User: The target is a hydrolase or acyltransferase of the alpha/beta superfamily from Terriglobia, possibly just one domain of it. The binder is an antibody Fv.

Target sequence: MIETLNGVQLYFEIHGTGDPLVLLHGFGGCSQDWAPLTADWAAHFQLIIPDMRGHGRSDILSQPFRHTDAAADISALLDRVGAGAFKGLGVSGGGNVLLHLATRQPERVKAMVLVSATSYFPAQARPIMRRYPESLSDQ

Starting design: VH: QVQLQQSGAELVRPGASVTLSCKASGYTYNAYNIHWVKQTPVHGLEWIGTIFRGSGNAAYNQKFKGKAILTAGKSSSTAYMELRSLTSEDSAVYYCTGYENSPYYWGQGTLVTVSA VL: DVVMTQTPLSLPVSLGDQASISCRSSQSLLEGNTYLSVHWYLQKPGQSPNLLIYKTSNRASGVPDRFSGSGSGTDFTLKISRVEAEDLGVYFCSQKFMTKLTFGGGTKLEIK

Co-folded model of the target and the binder:
């Protein structure tokens, strides 16, 4: 499915009818990165799987990528698909997008898992990224 | 225990506006989606629209665009529906309903009577 | 636009009878690979709707086991194995697709 959100055409997939679970790929990835999990998890969740702006089948960017812009896209997508409260799973840059969304709409995020993936980071940034493991969202 | 408490019955004249309220309590995450539903004998249960408290945006049934305006208070667990330019067709019982994403819990209903 | 067609509109019964109520979605006209689920409600006279069954087959808390829900695709059924006086009222099905919430027309369960 494709929707225009915040002036950008975004591709996304919906699988299942359970409680909403948003799956955010890492930078350089796309919604297809979740394909190995989709069949099993769609039995338990309504999976909402976007290609973030500048990725996959979504519009290419004319401006540098910003996590806050992507978070606003996810908020608009959730409204468009009729999902209020949700659980999130984000890999690397997708995890940062979930954090930005949780900061802006904290009551909307029921739970999140942040995977500090094997994505490349400069050495001077690595200690900060290591301090936000996937278990940090346990609230 | 989740409760949705609606405002009291309204008796209003044609052409006026009225604002109905729905206060949620007992939610751990607050009522993020509050759905508003109209009930009449002729049409049964009709979805009017949904307020998404997280974003502050609303979605509307096309039939009710321009008739209903949905809002939510940022500092309270209260959702509001304004009905504009009332006619006898707007006489009905109005429900708020929700819990997270689905209409699992219903308010007690608010009777609106539009009478000359 | 999704339409929920509910049958019968009126279902007269004797106490102790079995009852069956059908709800059909026109969802197949809009989406090829989306799975549907429905919720069922009972509205007793003078009351708001109360949840009976959620996500097709799950009984809400406090709902007796004589109520069961089933279905898949676009066809869904609520069954009552032995009707009791407290079960009388109007039954509604509902479903949500994207932002749109749709209700069936209702089935009045009443004493013959």
């Amino acid at each position: 499915m494709i929707e225009t959100l915040n002036g950008v055409q975004l591709y996304f997939e919906i699988h299942g009818t359970g409680d909403p679970l948003v799956l955010l790929h890492g930078f350089g990835g796309c919604s297809q990165d979740w394909a190995p999990l989709t069949a099993d998890w769609a039995a338990h969740f309504q999976l909402i799987i976007p290609d973030m702006r500048g990725h996959g089948r979504s519009d290419i960017l004319s401006q540098p990528f910003r996590h806050t812009d992507a978070a606003a896209d996810i908020s608009a997508l959730l409204d468009r698909v009729g999902a209020g409260a949700f659980k999130g799973l984000g890999v690397s840059g997708g995890g940062n997008v979930l954090l930005h969304l949780a900061t802006r709409q904290p009551e909307r995020v029921k739970a999140m898992v942040l995977v500090s993936a094997t994505s490349y980071f400069p050495a001077q940034a690595r200690p900060i990224m290591r301090r936000y493991p996937e278990s940090l969202s346990d609230q | 225990q989740v409760q949705l408490q609606q405002s009291g019955a309204e008796l209003v004249r044609p052409g006026a506006s009225v604002t109905l309220s729905c206060k949620a309590s007992g939610y751990t995450y607050n009522a993020y989606n509050i759905h508003w539903v109209k009930q009449t004998p002729v049409h049964g249960l009709e979805w009017i629209g949904t307020i998404f408290r997280g974003s502050g945006n609303a979605a509307y049934n096309q039939k009710f665009k321009g008739k209903a305006i949905l809002t939510a208070g940022k500092s309270s667990s209260t959702a509001y529906m304004e009905l504009r330019s009332l006619t006898s067709e707007d006489s009905a019982v109005y429900y708020c309903t929700g819990y997270e994403n689905s209409p699992y819990y219903w308010g007690q209903g608010t009777l609106v009577t539009v009478s000359a | 636009d999704v339409v929920m067609t509910q049958t019968p509109l009126s279902l007269p019964v004797s106490l102790g009878d079995q009852a069956s109520i059908s709800c059909r979605s026109s969802q197949s006209l809009l989406e090829g690979n989306t799975y549907l689920s429905v919720h069922w409600y009972l509205q007793k006279p003078g009351q708001s709707p109360n949840l009976l069954i959620y996500k097709t087959s799950n009984r809400a808390s406090g709902v007796p086991d004589r109520f069961s829900g089933s279905g898949s695709g676009t066809d869904f059924t609520l069954k009552i194995s032995r009707v009791e006086a407290e079960d009388l009222g109007v039954y509604f099905c509902s479903q949500k697709f994207m932002t749109k919430l749709t209700f069936g027309g209702g089935t009045k369960l009443e004493i013959k």

Where does the antibody sit?

Advisor: It sits over a target helix carrying D79, R80 and V81, the following loop from G82 to A85, and a nearby stretch from Q105 to K110. Every structure here is predicted, and every outcome is inferred from those structures without measurement. Numbering runs sequentially along each chain rather than by an antibody scheme, and antibody residues are marked heavy or light.

User: Heavy G54, in CDR-H2, only grazes target Q105 and R108. What does heavy G54D do?

Advisor: It scores below the starting design and has no reliable pose. Aspartate might seem a natural partner for target R108, but target D79 also lies by this loop, so charge repulsion is one possible cause.

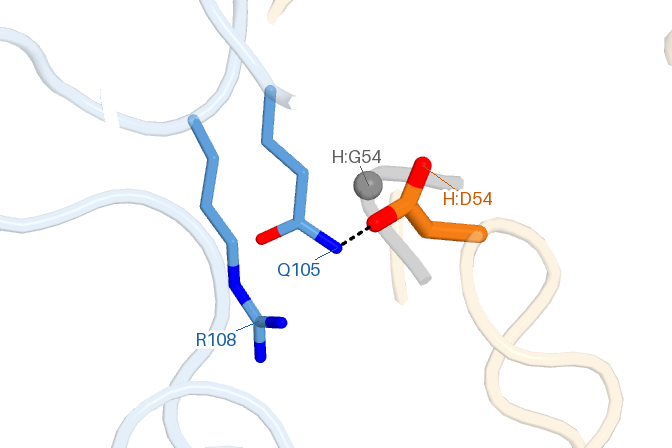
Heavy G54D is shown near target Q105 and R108, with the old residue in gray, the new side chain in orange and target residues in blue. Dashes in these pictures mark polar contacts in a single prediction; some don't hold up in repeat predictions, and the text doesn't count them.

User: Light T99, in CDR-L3, rests against target R80. How about light T99N?

Advisor: This variant scores far above the start and becomes the best design so far. Light N99 still lies against target R80, and adds a hydrogen bond to the backbone of target D79 and a backbone-to-backbone bond with R80. Its amide probably suits the exposed backbone at the helix end. The gain comes despite losing the heavy N101 bond to target A85 and the light K55 salt bridge with target D19.

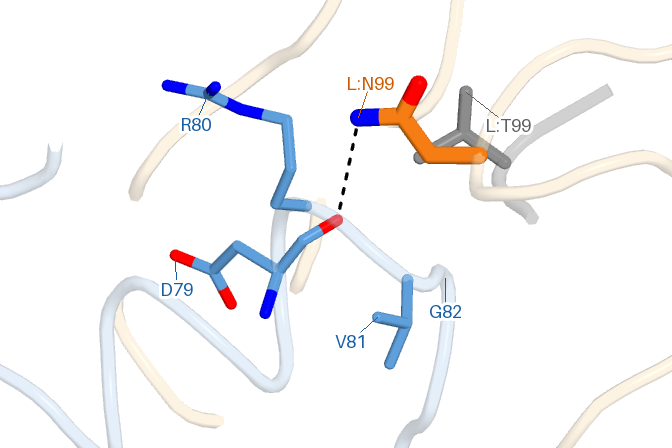
Light T99N is shown with target D79, R80, V81 and G82.

User: With light N99 kept, heavy F52 leans on target D79, and light M98 nestles among target M1, E3, F12, R80 and V81. What happens with heavy F52H/light M98D?

Advisor: The pair scores far below the best design so far, and its placement is uncertain. Aspartate in a largely nonpolar patch beside target E3 looks unfavorable, though the more polar histidine could also be responsible.

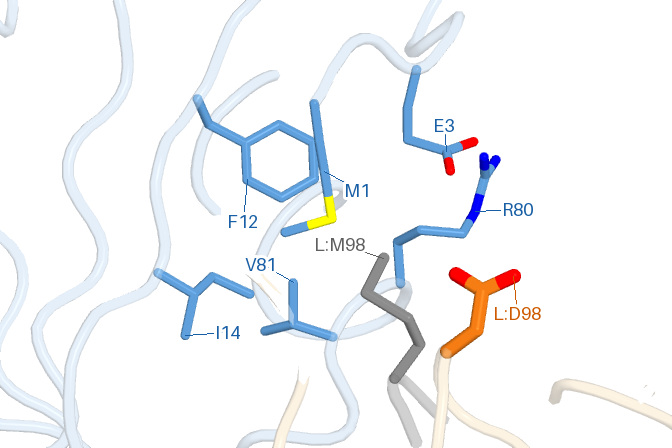
Light M98D is overlaid on the earlier pose, among target M1, E3, F12, I14, R80 and V81.

User: And heavy F52S alone, replacing that ring against target D79?

Advisor: It also scores far below, with no dependable pose. This substitution isolates the position, suggesting that the broad phenylalanine ring supplies packing that a small polar side chain cannot.

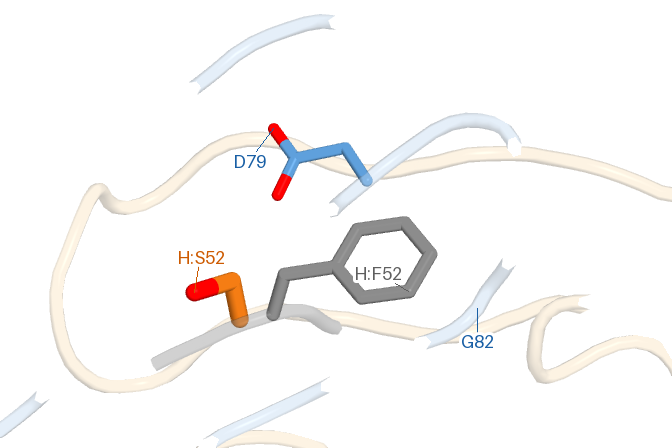
Heavy F52S is overlaid on the earlier pose beside target D79 and G82.

User: Heavy N101 touches target P20 and hydrogen-bonds to the backbone of target G84, while light T34 bonds to the backbone of target I14. What about heavy N101M/light T34V?

Advisor: The variant scores far below the best design so far and cannot be placed with confidence. Both substitutions remove polar groups, so lost backbone bonds are a plausible cause, but their effects cannot be separated.

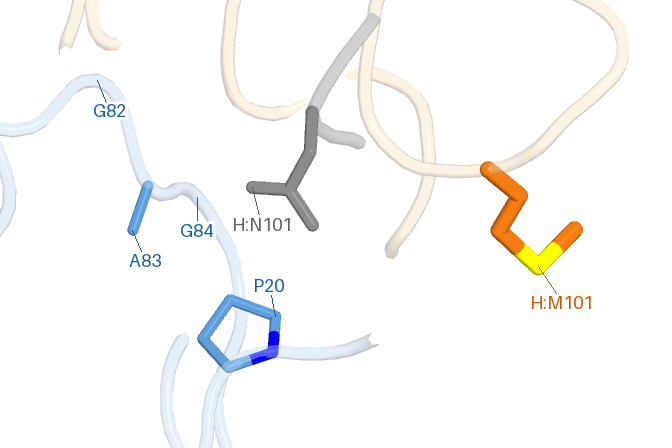
Heavy N101M is superimposed on the earlier pose with target P20, G82, A83 and G84.

User: Heavy G54L/light N99V changes the glycine near target Q105 and R108 and the asparagine bonded to target D79 and R80. How does it fare?

Advisor: It scores below the best design so far. Heavy L54 meets target R108 and light V99 meets target G82, but the asparagine's hydrogen bonds disappear, and heavy Y29 leaves target K110. The new packing probably fails to repay those losses.

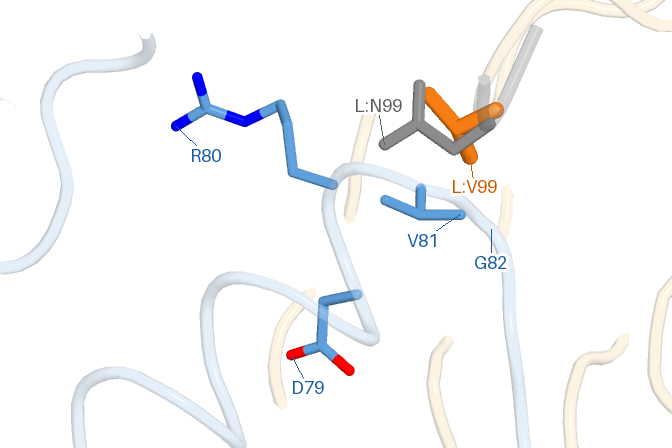
Light N99V appears beside target D79, R80, V81 and G82.

User: At the same positions, with the same original contacts, what does heavy G54F/light N99T give?

Advisor: This one scores far below, and no clear pose emerges. Restoring threonine undoes the earlier helpful substitution, which may explain much of the drop. Whether the bulky phenylalanine adds to it is unresolved.

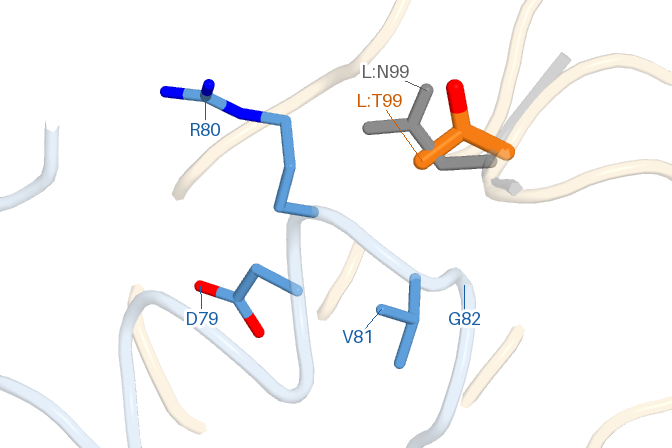
Light N99T appears with target D79, R80, V81 and G82.

User: Heavy N33 hydrogen-bonds to the backbone of target G82, and heavy S55 to target D79. What follows from heavy N33D/S55L?

Advisor: Together they score far below the best design so far, leaving the pose uncertain. Neither new side chain normally donates a hydrogen bond, so both may be poor partners for the oxygen atoms in this region.

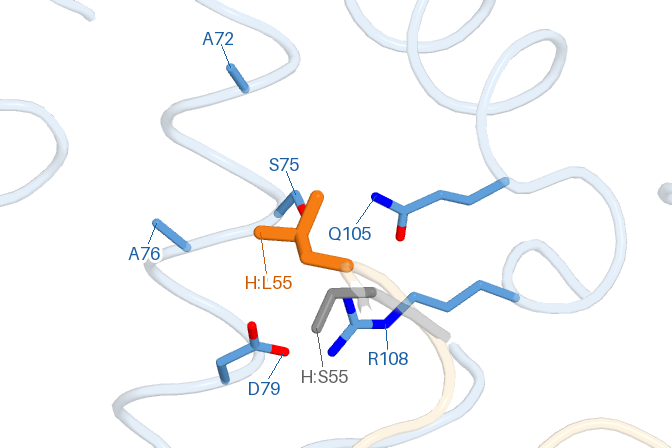
Heavy S55L is overlaid on the earlier pose near target S75, A76, D79, Q105 and R108.

User: Heavy Y29 lies against target A85, K110 and P133, and light N99 bonds to target D79 and R80. How does heavy Y29F/light N99T compare?

Advisor: It scores below the best design so far. Heavy F29 keeps only target K110, and light T99 merely rests on target R80. The heavy N101 bond to target A85 and the light K55 salt bridge return, but apparently do not make up for the asparagine. The effect of removing the tyrosine hydroxyl is not isolated.

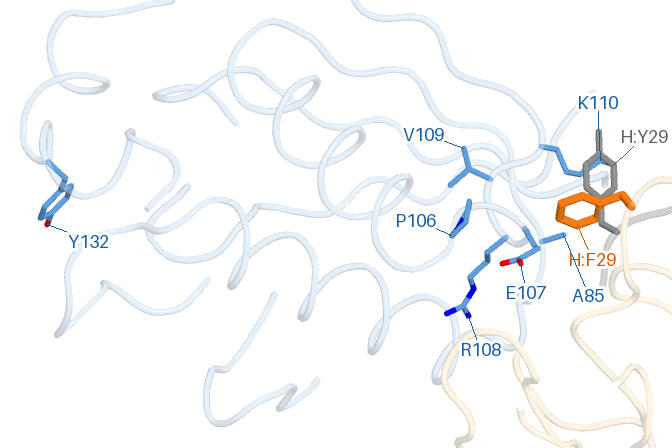
Heavy Y29F is shown with target residues including A85, E107, K110 and Y132.

User: Heavy Y29R/G54A replaces that same tyrosine and the glycine that skims target Q105 and R108. What is the result?

Advisor: The pair scores above the best design so far, and both substitutions are carried forward with light N99. Heavy R29 lies along target K110, and heavy A54 settles against target R108. Arginine's long stem may preserve packing while alanine's methyl fills a small gap, although neither can take the credit alone.

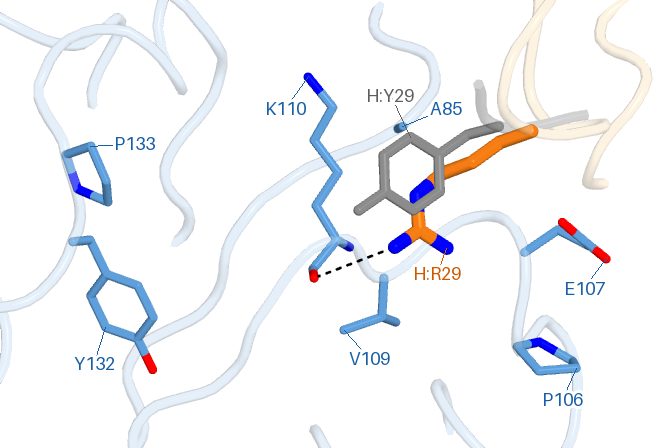
Heavy Y29R is shown with target residues including A85, E107, V109, K110 and P133.

User: In that design, heavy A31 fits against target A85, E107 and R108. What about heavy A31I?

Advisor: It scores far below. Heavy I31 has no lasting target contact, and other contacts go too: heavy R29 with target K110, heavy N30 with target E107, and heavy N57 with target D79. Heavy Y32 does gain contact with target A85. The larger, branched side chain probably cannot fit and shifts the antibody.

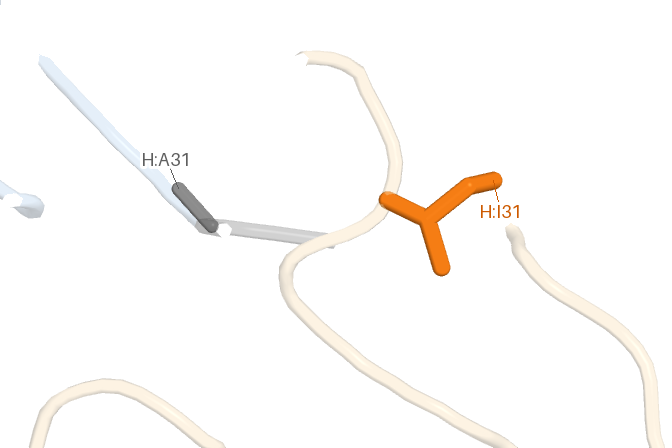
Heavy A31I is shown with the old binder laid onto the new pose and no target residue close enough to draw.

User: Heavy N30 touches target E107 and bonds to it through its own backbone, while heavy S55 bonds to target D79. How does heavy N30R/S55R do?

Advisor: It scores far below the best design so far and lacks a trustworthy pose. The charges look complementary, but arginine may be too long to reproduce these close contacts. Either substitution could be responsible.

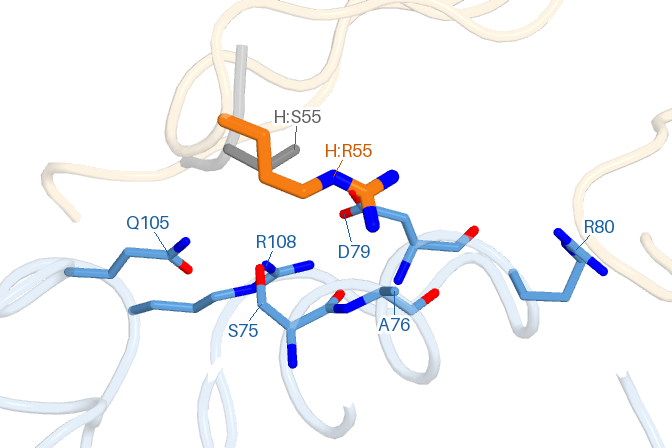
Heavy S55R is superimposed on the earlier pose near target S75, D79, R80, Q105 and R108.

User: Heavy Y99 and P103, in CDR-H3, make no consistent contact with the target. What does heavy Y99K/P103I do?

Advisor: This variant scores above the best design so far and takes its place. Neither new residue holds a target contact. Elsewhere, heavy N33 gains a bond to the backbone of target A83, light E31 bonds to target Q46, and light T34 meets target T17. Meanwhile, heavy N57 loses its bond to target D79, heavy E100 its salt bridge with target K110, and heavy N101 its contact with target P20. The loop may be reshaped, but the contacts do not clearly explain the gain.

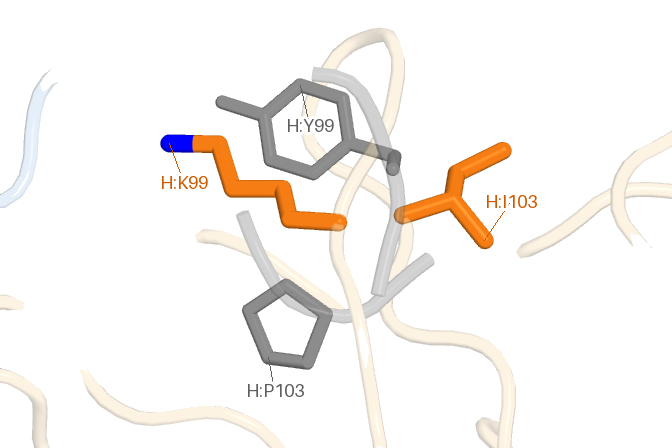
Heavy Y99K/P103I is shown with no target residue near enough to draw.

User: From there, heavy A54 sits against target R108 and heavy S55 bonds to target D79. What happens with heavy A54Y/S55G?

Advisor: The result scores far below. Heavy Y54 touches target Q105 instead, and heavy G55 makes no stable contact. The light chain gains contacts with target E3, G16 and G82, but the recently gained bonds to target A83 and Q46 vanish, as does heavy A31's contact with target E107. Both the added bulk and the missing serine hydroxyl may contribute.

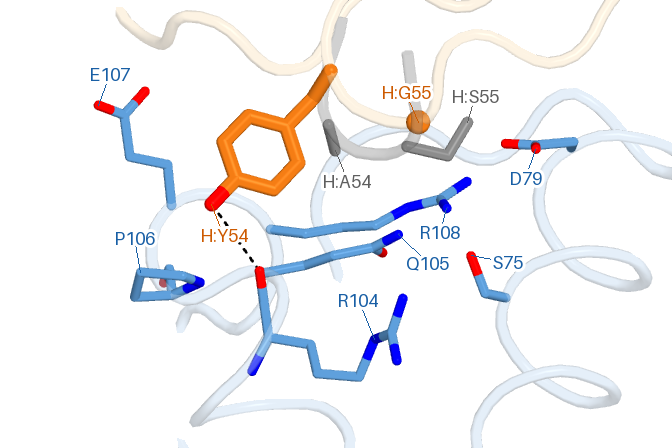
Heavy A54Y/S55G appears with target residues including D79, Q105, E107 and R108.

User: And heavy A31T, at the alanine tucked against target A85, E107 and R108?

Advisor: Threonine scores far below the best design so far. It touches target G84, E107 and R108, but heavy N30 loses its hold on target E107, and heavy N33 its bond to target A83. Light M98 and N99 gain contacts with target E3 and G82, respectively. As with isoleucine, a branched side chain seems to disturb its neighbors.

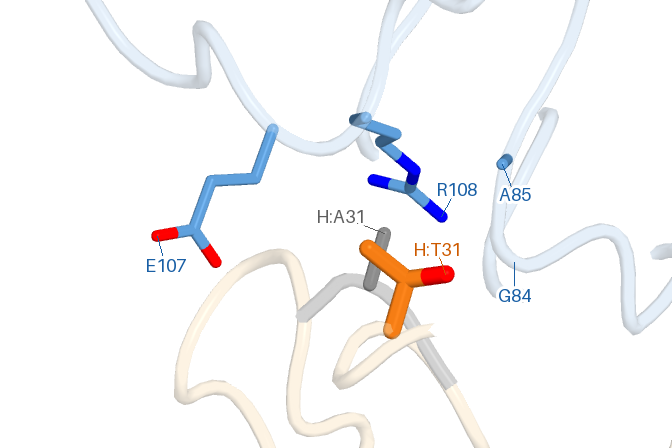
Heavy A31T is shown with target G84, A85, E107 and R108.

User: Which design is best overall?

Advisor: The one carrying heavy Y29R/G54A/Y99K/P103I and light T99N. It scores far above the start, and its interface is predicted with confidence.

Final design: VH: QVQLQQSGAELVRPGASVTLSCKASGYTRNAYNIHWVKQTPVHGLEWIGTIFRASGNAAYNQKFKGKAILTAGKSSSTAYMELRSLTSEDSAVYYCTGKENSIYYWGQGTLVTVSA VL: DVVMTQTPLSLPVSLGDQASISCRSSQSLLEGNTYLSVHWYLQKPGQSPNLLIYKTSNRASGVPDRFSGSGSGTDFTLKISRVEAEDLGVYFCSQKFMNKLTFGGGTKLEIK

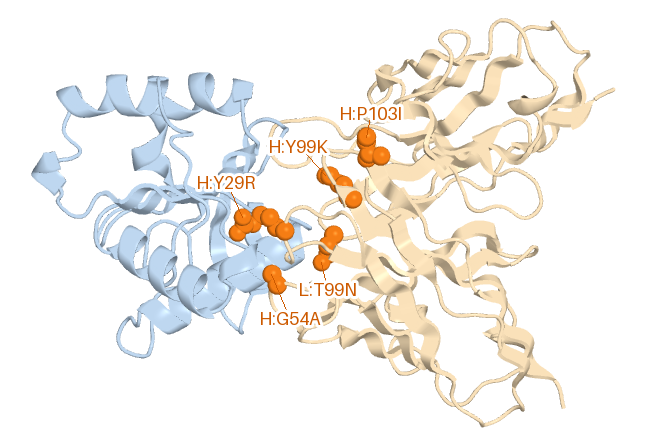
The whole final complex shows the target in pale blue, the binder in pale orange and side chains that differ from the start as orange spheres.

User: What does this target want from a binder?

Advisor: The predictions favor hydrogen bonds to its exposed backbone, supported by close packing. The clearest case is asparagine at light 99, against target D79 and R80. Nearby, light K96 bonds to the backbone of target V81, and heavy N33 to that of target G82 and A83. Heavy R29 reaches the backbone of target E107 and V109, while light N33 bonds along target I14 to G16.

Single substitutions also support phenylalanine at heavy 52, against target D79, and a small alanine at heavy 31. Evidence from paired substitutions is less certain, but favors alanine at heavy 54 against target R108, serine at heavy 55 bonding to target D79, and methionine at light 98 in the patch around target F12. Heavy K99 and I103 are favored as a pair despite making no steady contact.

The predictions argue against branching at heavy 31, serine at heavy 52, aspartate at heavy 54 and giving up light N99. More tentatively, they discourage bulky residues at heavy 54 or 55, acidic ones at heavy 33 or light 98, and trading hydrogen-bonding side chains for nonpolar ones.